Side-chain swaps in a minibinder against a bacterial RES domain protein

The site on this bacterial RES domain protein posed a problem of mixed chemistry. Leucine, isoleucine, valine and proline side chains lay beside charged groups and exposed backbone, so a binder had to cover apolar surface while accommodating polar neighbors. Binding effects and structures were predicted by computation, with no input from experimental measurements.

Target sequence: MELWRISNYRSLNGEGGRRYAARWHSAGSPIVYLAASPPGALIEVLVHLELNENELPPSYKLLQISVPPKLRIPLLNVPRGERWKSNIALTRSLGDTWLKSRRSALARVPSAILPHTFNYLLNPLHPDSARITIVKSQTANFDPRLVSRPSSK

Starting binder sequence: MTQKERVKKLIRKILRIFRAQMEEDDKENEKRKERGEVTPEDEKEFYEWIDERDRILFKLLVKFGGAYGGLTEEEVAKMHHKIMLR

The predicted pose of the binder on its target:
Amino acid sequence: MELWRISNYRSLNGEGGRRYAARWHSAGSPIVYLAASPPGALIEVLVHLELNENELPPSYKLLQISVPPKLRIPLLNVPRGERWKSNIALTRSLGDTWLKSRRSALARVPSAILPHTFNYLLNPLHPDSARITIVKSQTANFDPRLVSRPSSK
Amino acid sequence: MTQKERVKKLIRKILRIFRAQMEEDDKENEKRKERGEVTPEDEKEFYEWIDERDRILFKLLVKFGGAYGGLTEEEVAKMHHKIMLR
Repeated sequence: MELWRISNYRSLNGEGGRRYAARWHSAGSPIVYLAASPPGALIEVLVHLELNENELPPSYKLLQISVPPKLRIPLLNVPRGERWKSNIALTRSLGDTWLKSRRSALARVPSAILPHTFNYLLNPLHPDSARITIVKSQTANFDPRLVSRPSSK
Repeated sequence: MTQKERVKKLIRKILRIFRAQMEEDDKENEKRKERGEVTPEDEKEFYEWIDERDRILFKLLVKFGGAYGGLTEEEVAKMHHKIMLR
């Protein structure tokens, strides 16, 4: 199984997640957010940047992550409907509980922006995380012609 | 600007980034072919990979466009065709 991450930091140690809370975790614990495909990874990043009115970075890396077969990947269940997307306390509680439990190295979570689509959480402190590795890194260069032309402004 | 217009603009931006990536992939593959590093099987795998990535991209943009912009699949397909296909 392959998972994907957009990051300029070529590591799965989760230190960014330790420093900053996000939808599925509170600050203080290492965690890595992963996507199921290269388009999924890029869409998640670009939508997040656009919604927060952030600029595109000059470049980024697309990381290909190998997951060995037969690892448990539990689903973090959420209430049906769109309300969970606006309830950060709920999704953080679910992710924090999973991190503390150490019951798996990976968990599957619903995407907040892509209906019927899953993203993945990696707990670097779980022993099986050592078997989940970056196997390829591609630099996705930002096209200078796209920067110099109006795109979202 | 309406939410629908904002979502269309974002989808076009995403498509242009993927179009640029596809152009870079094509250039790299042509360089490999010029160096004699591409078998017929390598060529087939390259285009299968490009097509699969594009299929996933389209599917995800339909999901995003519908959920955030109220776009129909046809509206997303028009943008995809215009930007990704010639």

The 86-residue minibinder met the target through its first two helices. Each trial swapped binder residues in the parent sequence, meaning the best design up to that point, and was compared with it.

In trial 1, L61F seemed in the predictions to strongly disfavor complex formation. Leu61, in binder helix 2, had rested against target Ile43, whereas the variant yielded no reliable pose. The rigid ring may have been too bulky for that space.

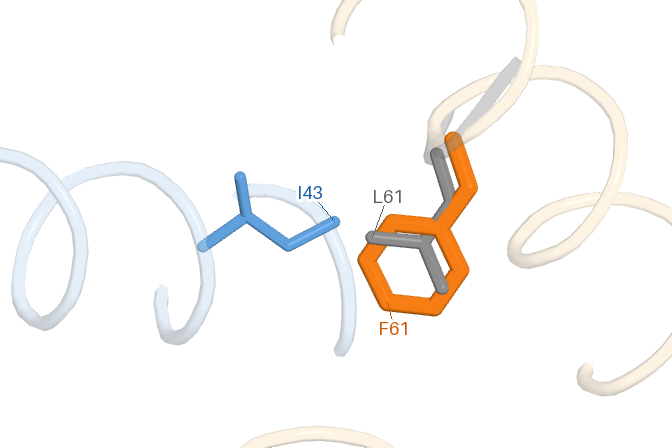
L61F laid onto the parent's pose near target Ile43, with the old side chain gray, the new one orange and target residues blue. Throughout, dashed lines are the polar contacts of just the one model drawn; a bond that most other predictions lack is treated as absent in the text.

In trial 2, variant I17M+Y68W behaved as a compromised binder in the model. In helix 1, Met17 kept the isoleucine's contacts with target Leu42 and Leu46 and added Leu56 and Phe142. In helix 2, Trp68 still touched target Ile113 and reached Leu51, but its hydrogen bond went to the backbone of Ile113 instead of Ala112. Binder Ile56 lost target Ser37. These contacts did not clearly explain the decline.

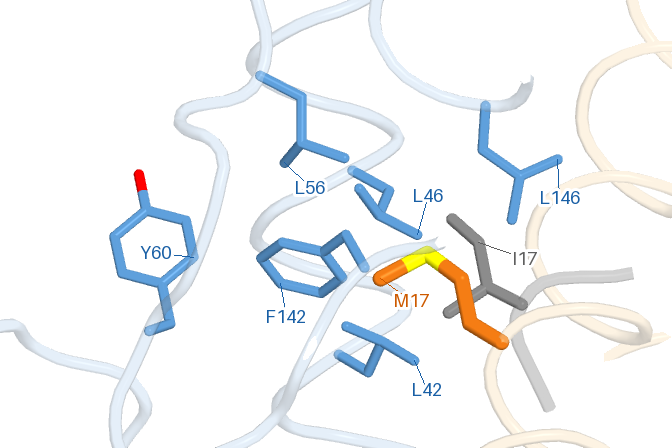
I17M near target Leu42, Leu46, Leu56 and Phe142.

In trial 3, predicted binding with P40K+K82R improved, and the variant became the parent sequence. Neither position, in helices 2 and 3 respectively, touched the target steadily before or after. Replacing a proline may have steadied helix 2, but the swaps were not tested separately.

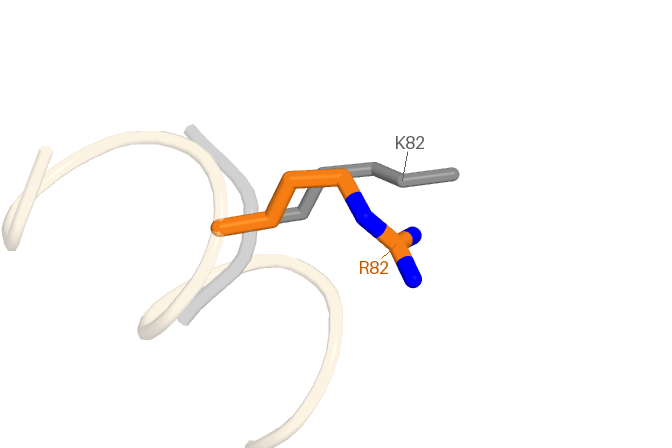
K82R, with no target residue close enough to be drawn.

In trial 4, the binder bearing R53Q+L60K was predicted to engage the target far less tightly than the parent did. In helix 2, Gln53 retained the arginine's contact with target Pro39. Lys60 stayed against target Ile43 and Leu114 but traded Pro39 for Gly40, and binder Trp49 gained target Trp4 and Pro38. A charge among apolar side chains was a plausible cost, although R53Q may have contributed.

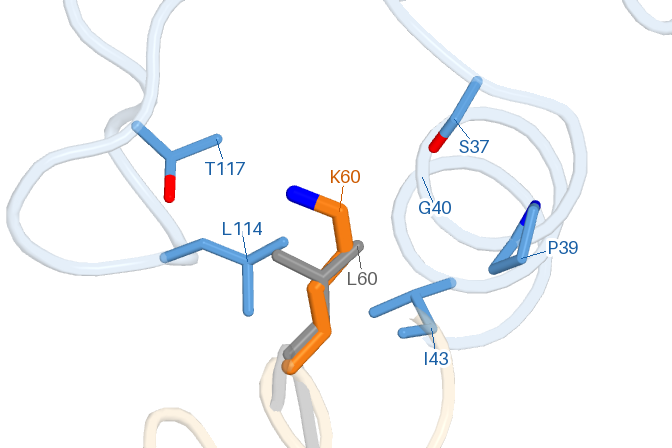
L60K near target Pro39, Gly40, Ile43 and Leu114.

In trial 5, L10A+Q21N appeared to weigh heavily against formation of the modelled complex. In helix 1, Leu10 had lain against target Val47 and Glu50, while Gln21 had only grazed target Tyr60, Gln138 and Ala140. No dependable pose emerged. Both swaps shortened a side chain and may have removed packing, but their effects could not be separated.

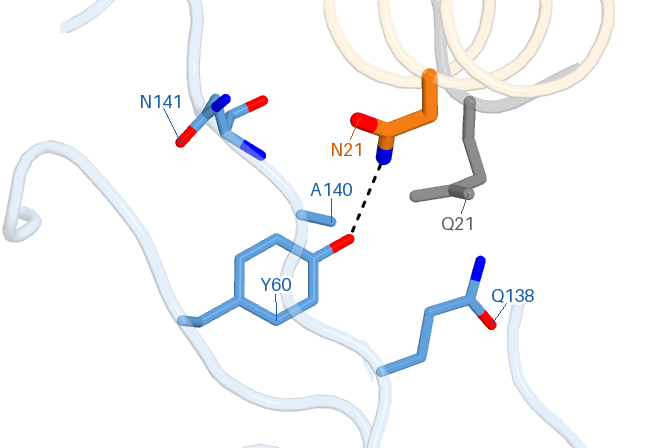
Q21N near target Tyr60, Gln138 and Ala140.

In trial 6, variant A67K was computed to be a severely compromised binder. Ala67, in helix 2, had sat against target Pro115. The binder now adopted a different pose, with Lys67 hydrogen-bonded to the backbone of target Leu49 and Glu50. The original fit probably left no room for a long, charged side chain.

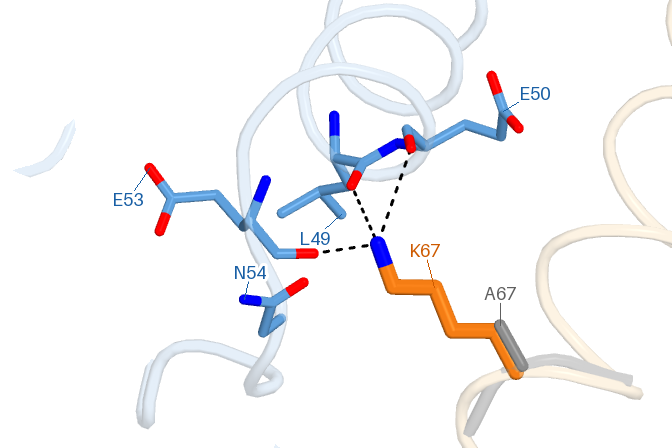
A67K, with the old binder laid onto the new pose, near target Leu49 and Glu50.

In trial 7, predicted binding with L60A worsened sharply. Binder Leu60 had spanned target Pro39, Ile43 and Leu114, and with alanine the complex could not be placed with confidence. A methyl group was presumably too small to fill this apolar patch.

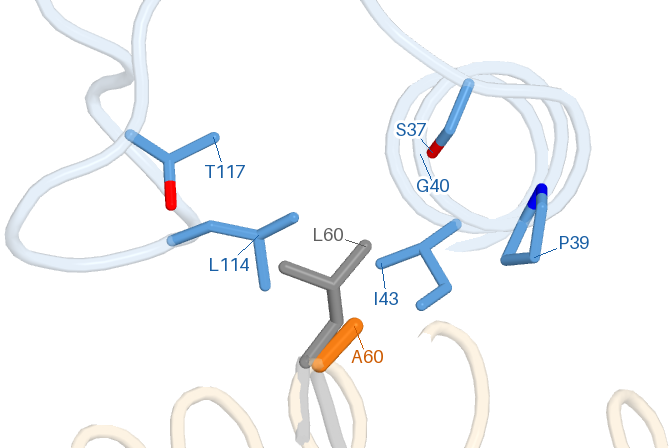
L60A near target Pro39, Ile43 and Leu114.

In trial 8, the binder bearing K13E was expected to engage the target much less tightly than the parent. Lys13, in helix 1, only brushed target Leu56 in the parent model, but had formed a salt bridge with target Glu50 in the starting design. The variant gave no trustworthy pose, possibly because the two glutamates repelled each other.

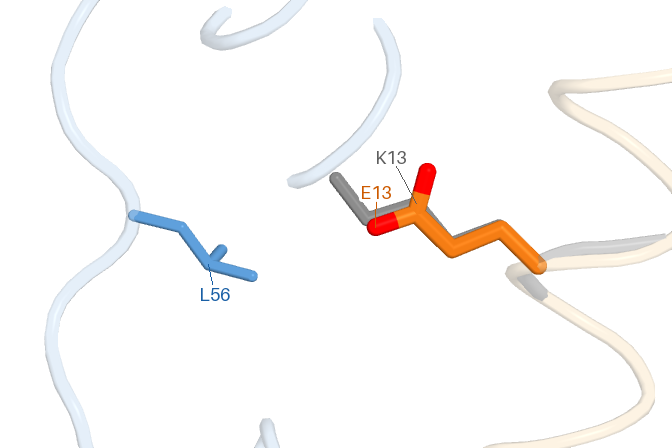
K13E laid onto the parent's pose near target Leu56.

In trial 9, I17V seemed to leave predicted complex formation essentially unaffected, and the parent sequence was retained. Val17 touched target Leu42, Leu46 and Phe142, as Ile17 did in the parent, and binder Lys13 settled against target Leu56. The smaller branched side chain apparently covered this surface adequately.

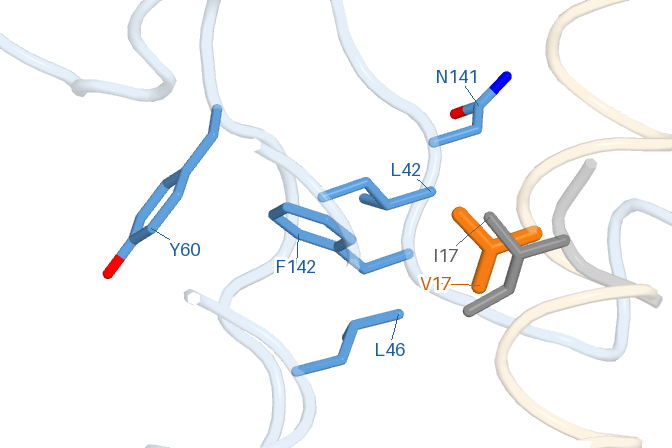
I17V near target Leu42, Leu46 and Phe142.

In trial 10, variant Q21F behaved as an improved binder in the predictions and became the parent sequence. Where the glutamine had made only glancing contact, Phe21 lay against target Leu62, Gln138 and Ala140 and formed a backbone hydrogen bond with Gln138. Binder Leu10 gained target Leu46, binder Phe18 gained target Pro38, and binder Arg53 moved from target Pro39 to Pro38. The ring probably covered strand surface that had been left largely open.

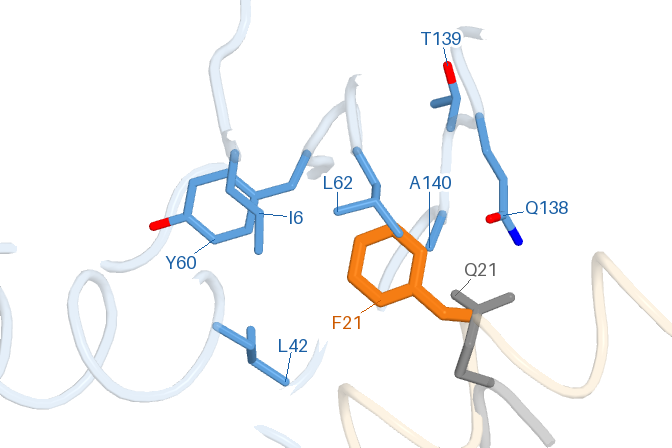
Q21F near target Leu62, Gln138 and Ala140.

In trial 11, A67K was applied to the new parent, and computed binding worsened greatly. The alanine's contact with target Pro115 again gave way to an altered pose, with Lys67 hydrogen-bonded to the backbone of target Leu49, Glu50 and Glu53. The repetition supported a need for a small residue here.

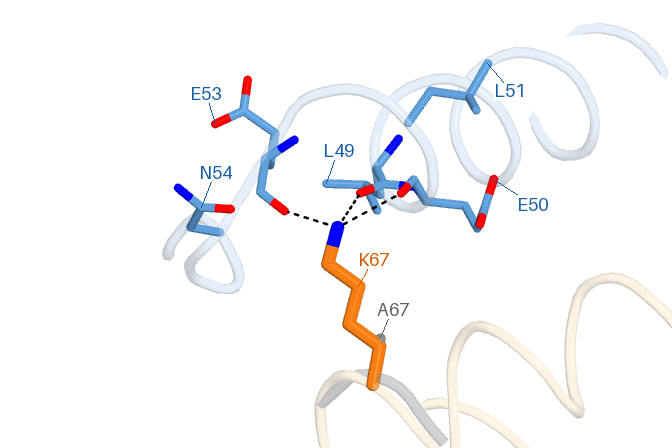
A67K, with the old binder laid onto the new pose, near target Leu49, Glu50 and Glu53.

In trial 12, the binder bearing L10K engaged the target less tightly than the parent in the model. Lys10 formed a salt bridge with target Glu50 but gave up the leucine's packing against Leu46 and Val47. Binder Lys13 lost its own bridge to Glu50 and touched target Leu51, while binder Phe21 added target Ile6 and Tyr60. Apolar contact thus seemed to have been spent merely to relocate an ion pair.

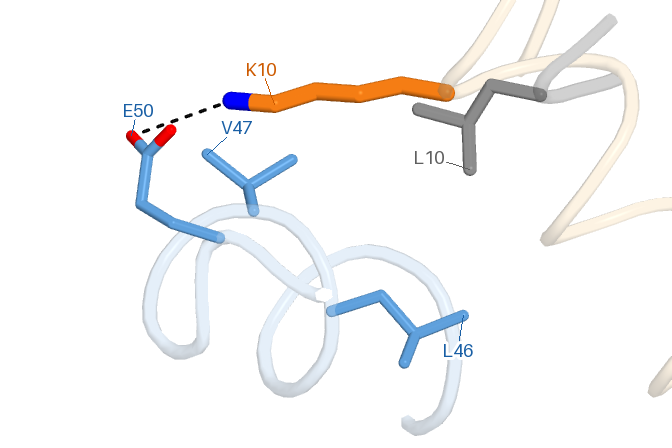
L10K near target Leu46, Val47 and Glu50.

In trial 13, I14H was predicted to strongly disfavor complex formation. Ile14, in helix 1, had nestled against target Leu42, Ile43 and Leu46, and the variant had no well-defined pose. A polar imidazole would likely have lacked hydrogen-bond partners among these aliphatic groups.

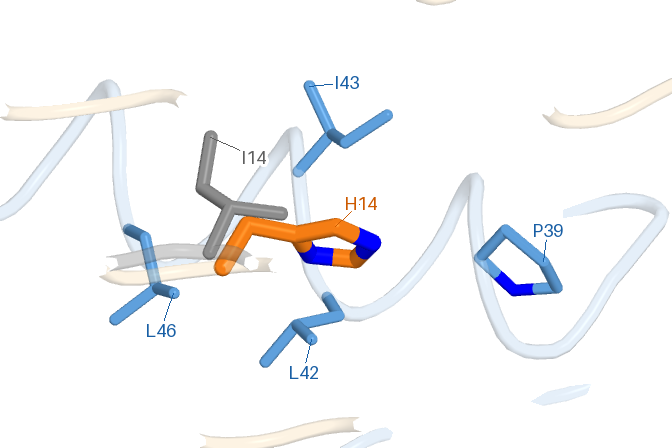
I14H laid onto the parent's pose near target Leu42, Ile43 and Leu46.

In trial 14, variant L60H+Y68H was modelled as a much poorer binder. His60 kept the leucine's target neighbors and added a hydrogen bond to target Ser37. His68 bonded to the backbone of target Ile113, losing the tyrosine's packing there and its bond to Ala112. Binder Arg53 regained target Pro39, while binder Lys13 and Ile17 lost target Val147. Reduced apolar character at either swapped position could have been responsible.

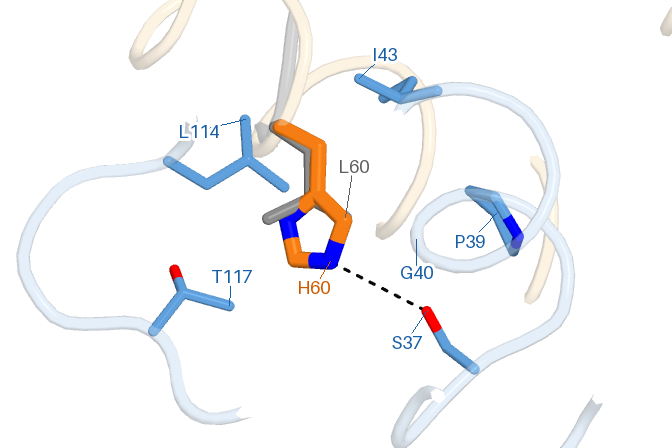
L60H near target Ser37, Pro39, Ile43 and Leu114.

In trial 15, predicted binding with R16Y improved, and the swap was carried forward. In helix 1, Arg16 had touched target Leu146, whereas Tyr16 lay on Val147. Binder Ile17 exchanged target Val147 for Tyr60, and binder Phe21 added target Ile6 and Tyr60. An aromatic ring may have suited this apolar edge better than a charged group, while letting the helix seat more closely.

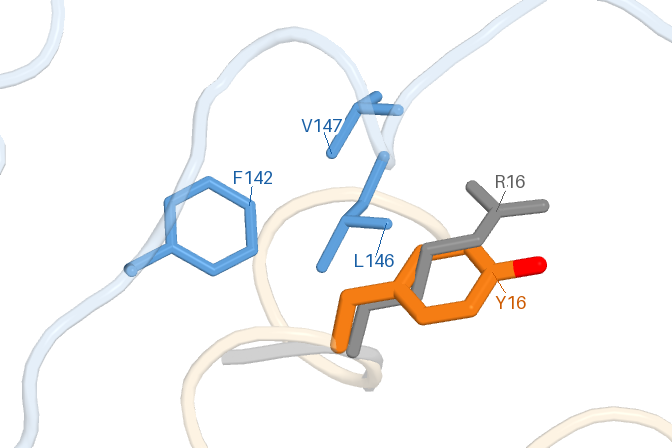
R16Y near target Phe142, Leu146 and Val147.

In trial 16, the binder bearing I14F+F21K was computed to engage the target far less tightly than the parent. No credible pose remained. Phe14 may have crowded target Leu42, Ile43 and Leu46, and Lys21 removed the ring that had covered target Ile6, Tyr60, Lys61, Leu62, Gln138 and Ala140. Either swap might have sufficed.

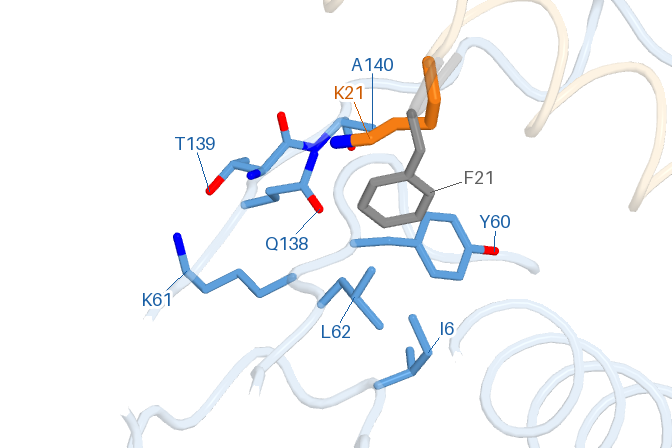
F21K laid onto the parent's pose near target Ile6, Tyr60, Leu62 and Ala140.

In trial 17, L57R seemed to disfavor the predicted complex markedly. Arg57, in helix 2, still touched target Pro39, as the leucine had. However, binder Leu60 lost target Ile43 and Leu114, and binder Arg53 lost target Trp4. The long, charged side chain may have pushed the helix off its seat.

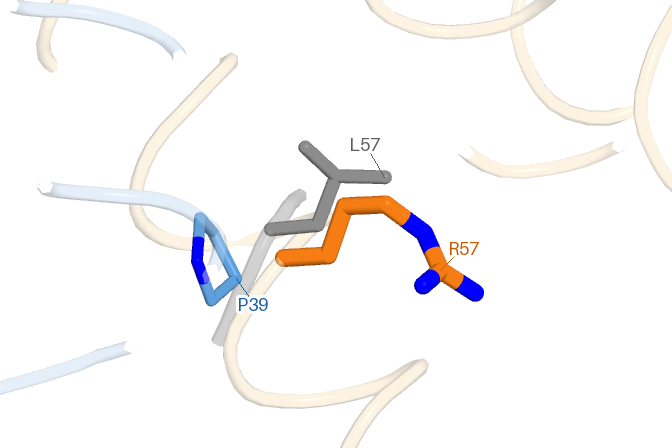
L57R near target Pro39.

The best design overall came from trial 15 and carried R16Y+Q21F+P40K+K82R. It was predicted to bind far better than the starting design, with a confidently modelled interface.

Final binder sequence: MTQKERVKKLIRKILYIFRAFMEEDDKENEKRKERGEVTKEDEKEFYEWIDERDRILFKLLVKFGGAYGGLTEEEVAKMHHRIMLR

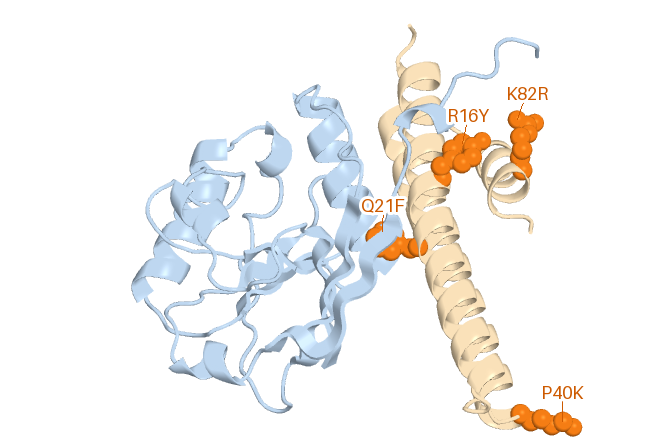
The final complex, with the target pale blue, the binder pale orange and the side chains that differ from the start as orange spheres.

Overall, the predictions favored an aliphatic core of binder Leu10, Ile14, Leu57, Leu60 and Leu61 over the target helix running from Pro39 to Glu50, with isoleucine or valine at binder position 17. Aromatic residues were favored at the margins, with binder Phe21 on the target strands and Tyr16 on target Val147. Binder position 13 suited a positive charge near target Glu50, and position 67 a small side chain against target Pro115. Binder Lys63 and Tyr68 supplied hydrogen bonds to the same target loop, although neither was tested alone. Away from the interface, Lys40 and Arg82 were favored as a pair.

The predictions argued against charged or polar groups in the binder's core, even when they formed a new salt bridge or hydrogen bond. They also disfavored shrinking binder Leu60, placing phenylalanine at position 61, reversing the charge at position 13 and putting lysine at position 67.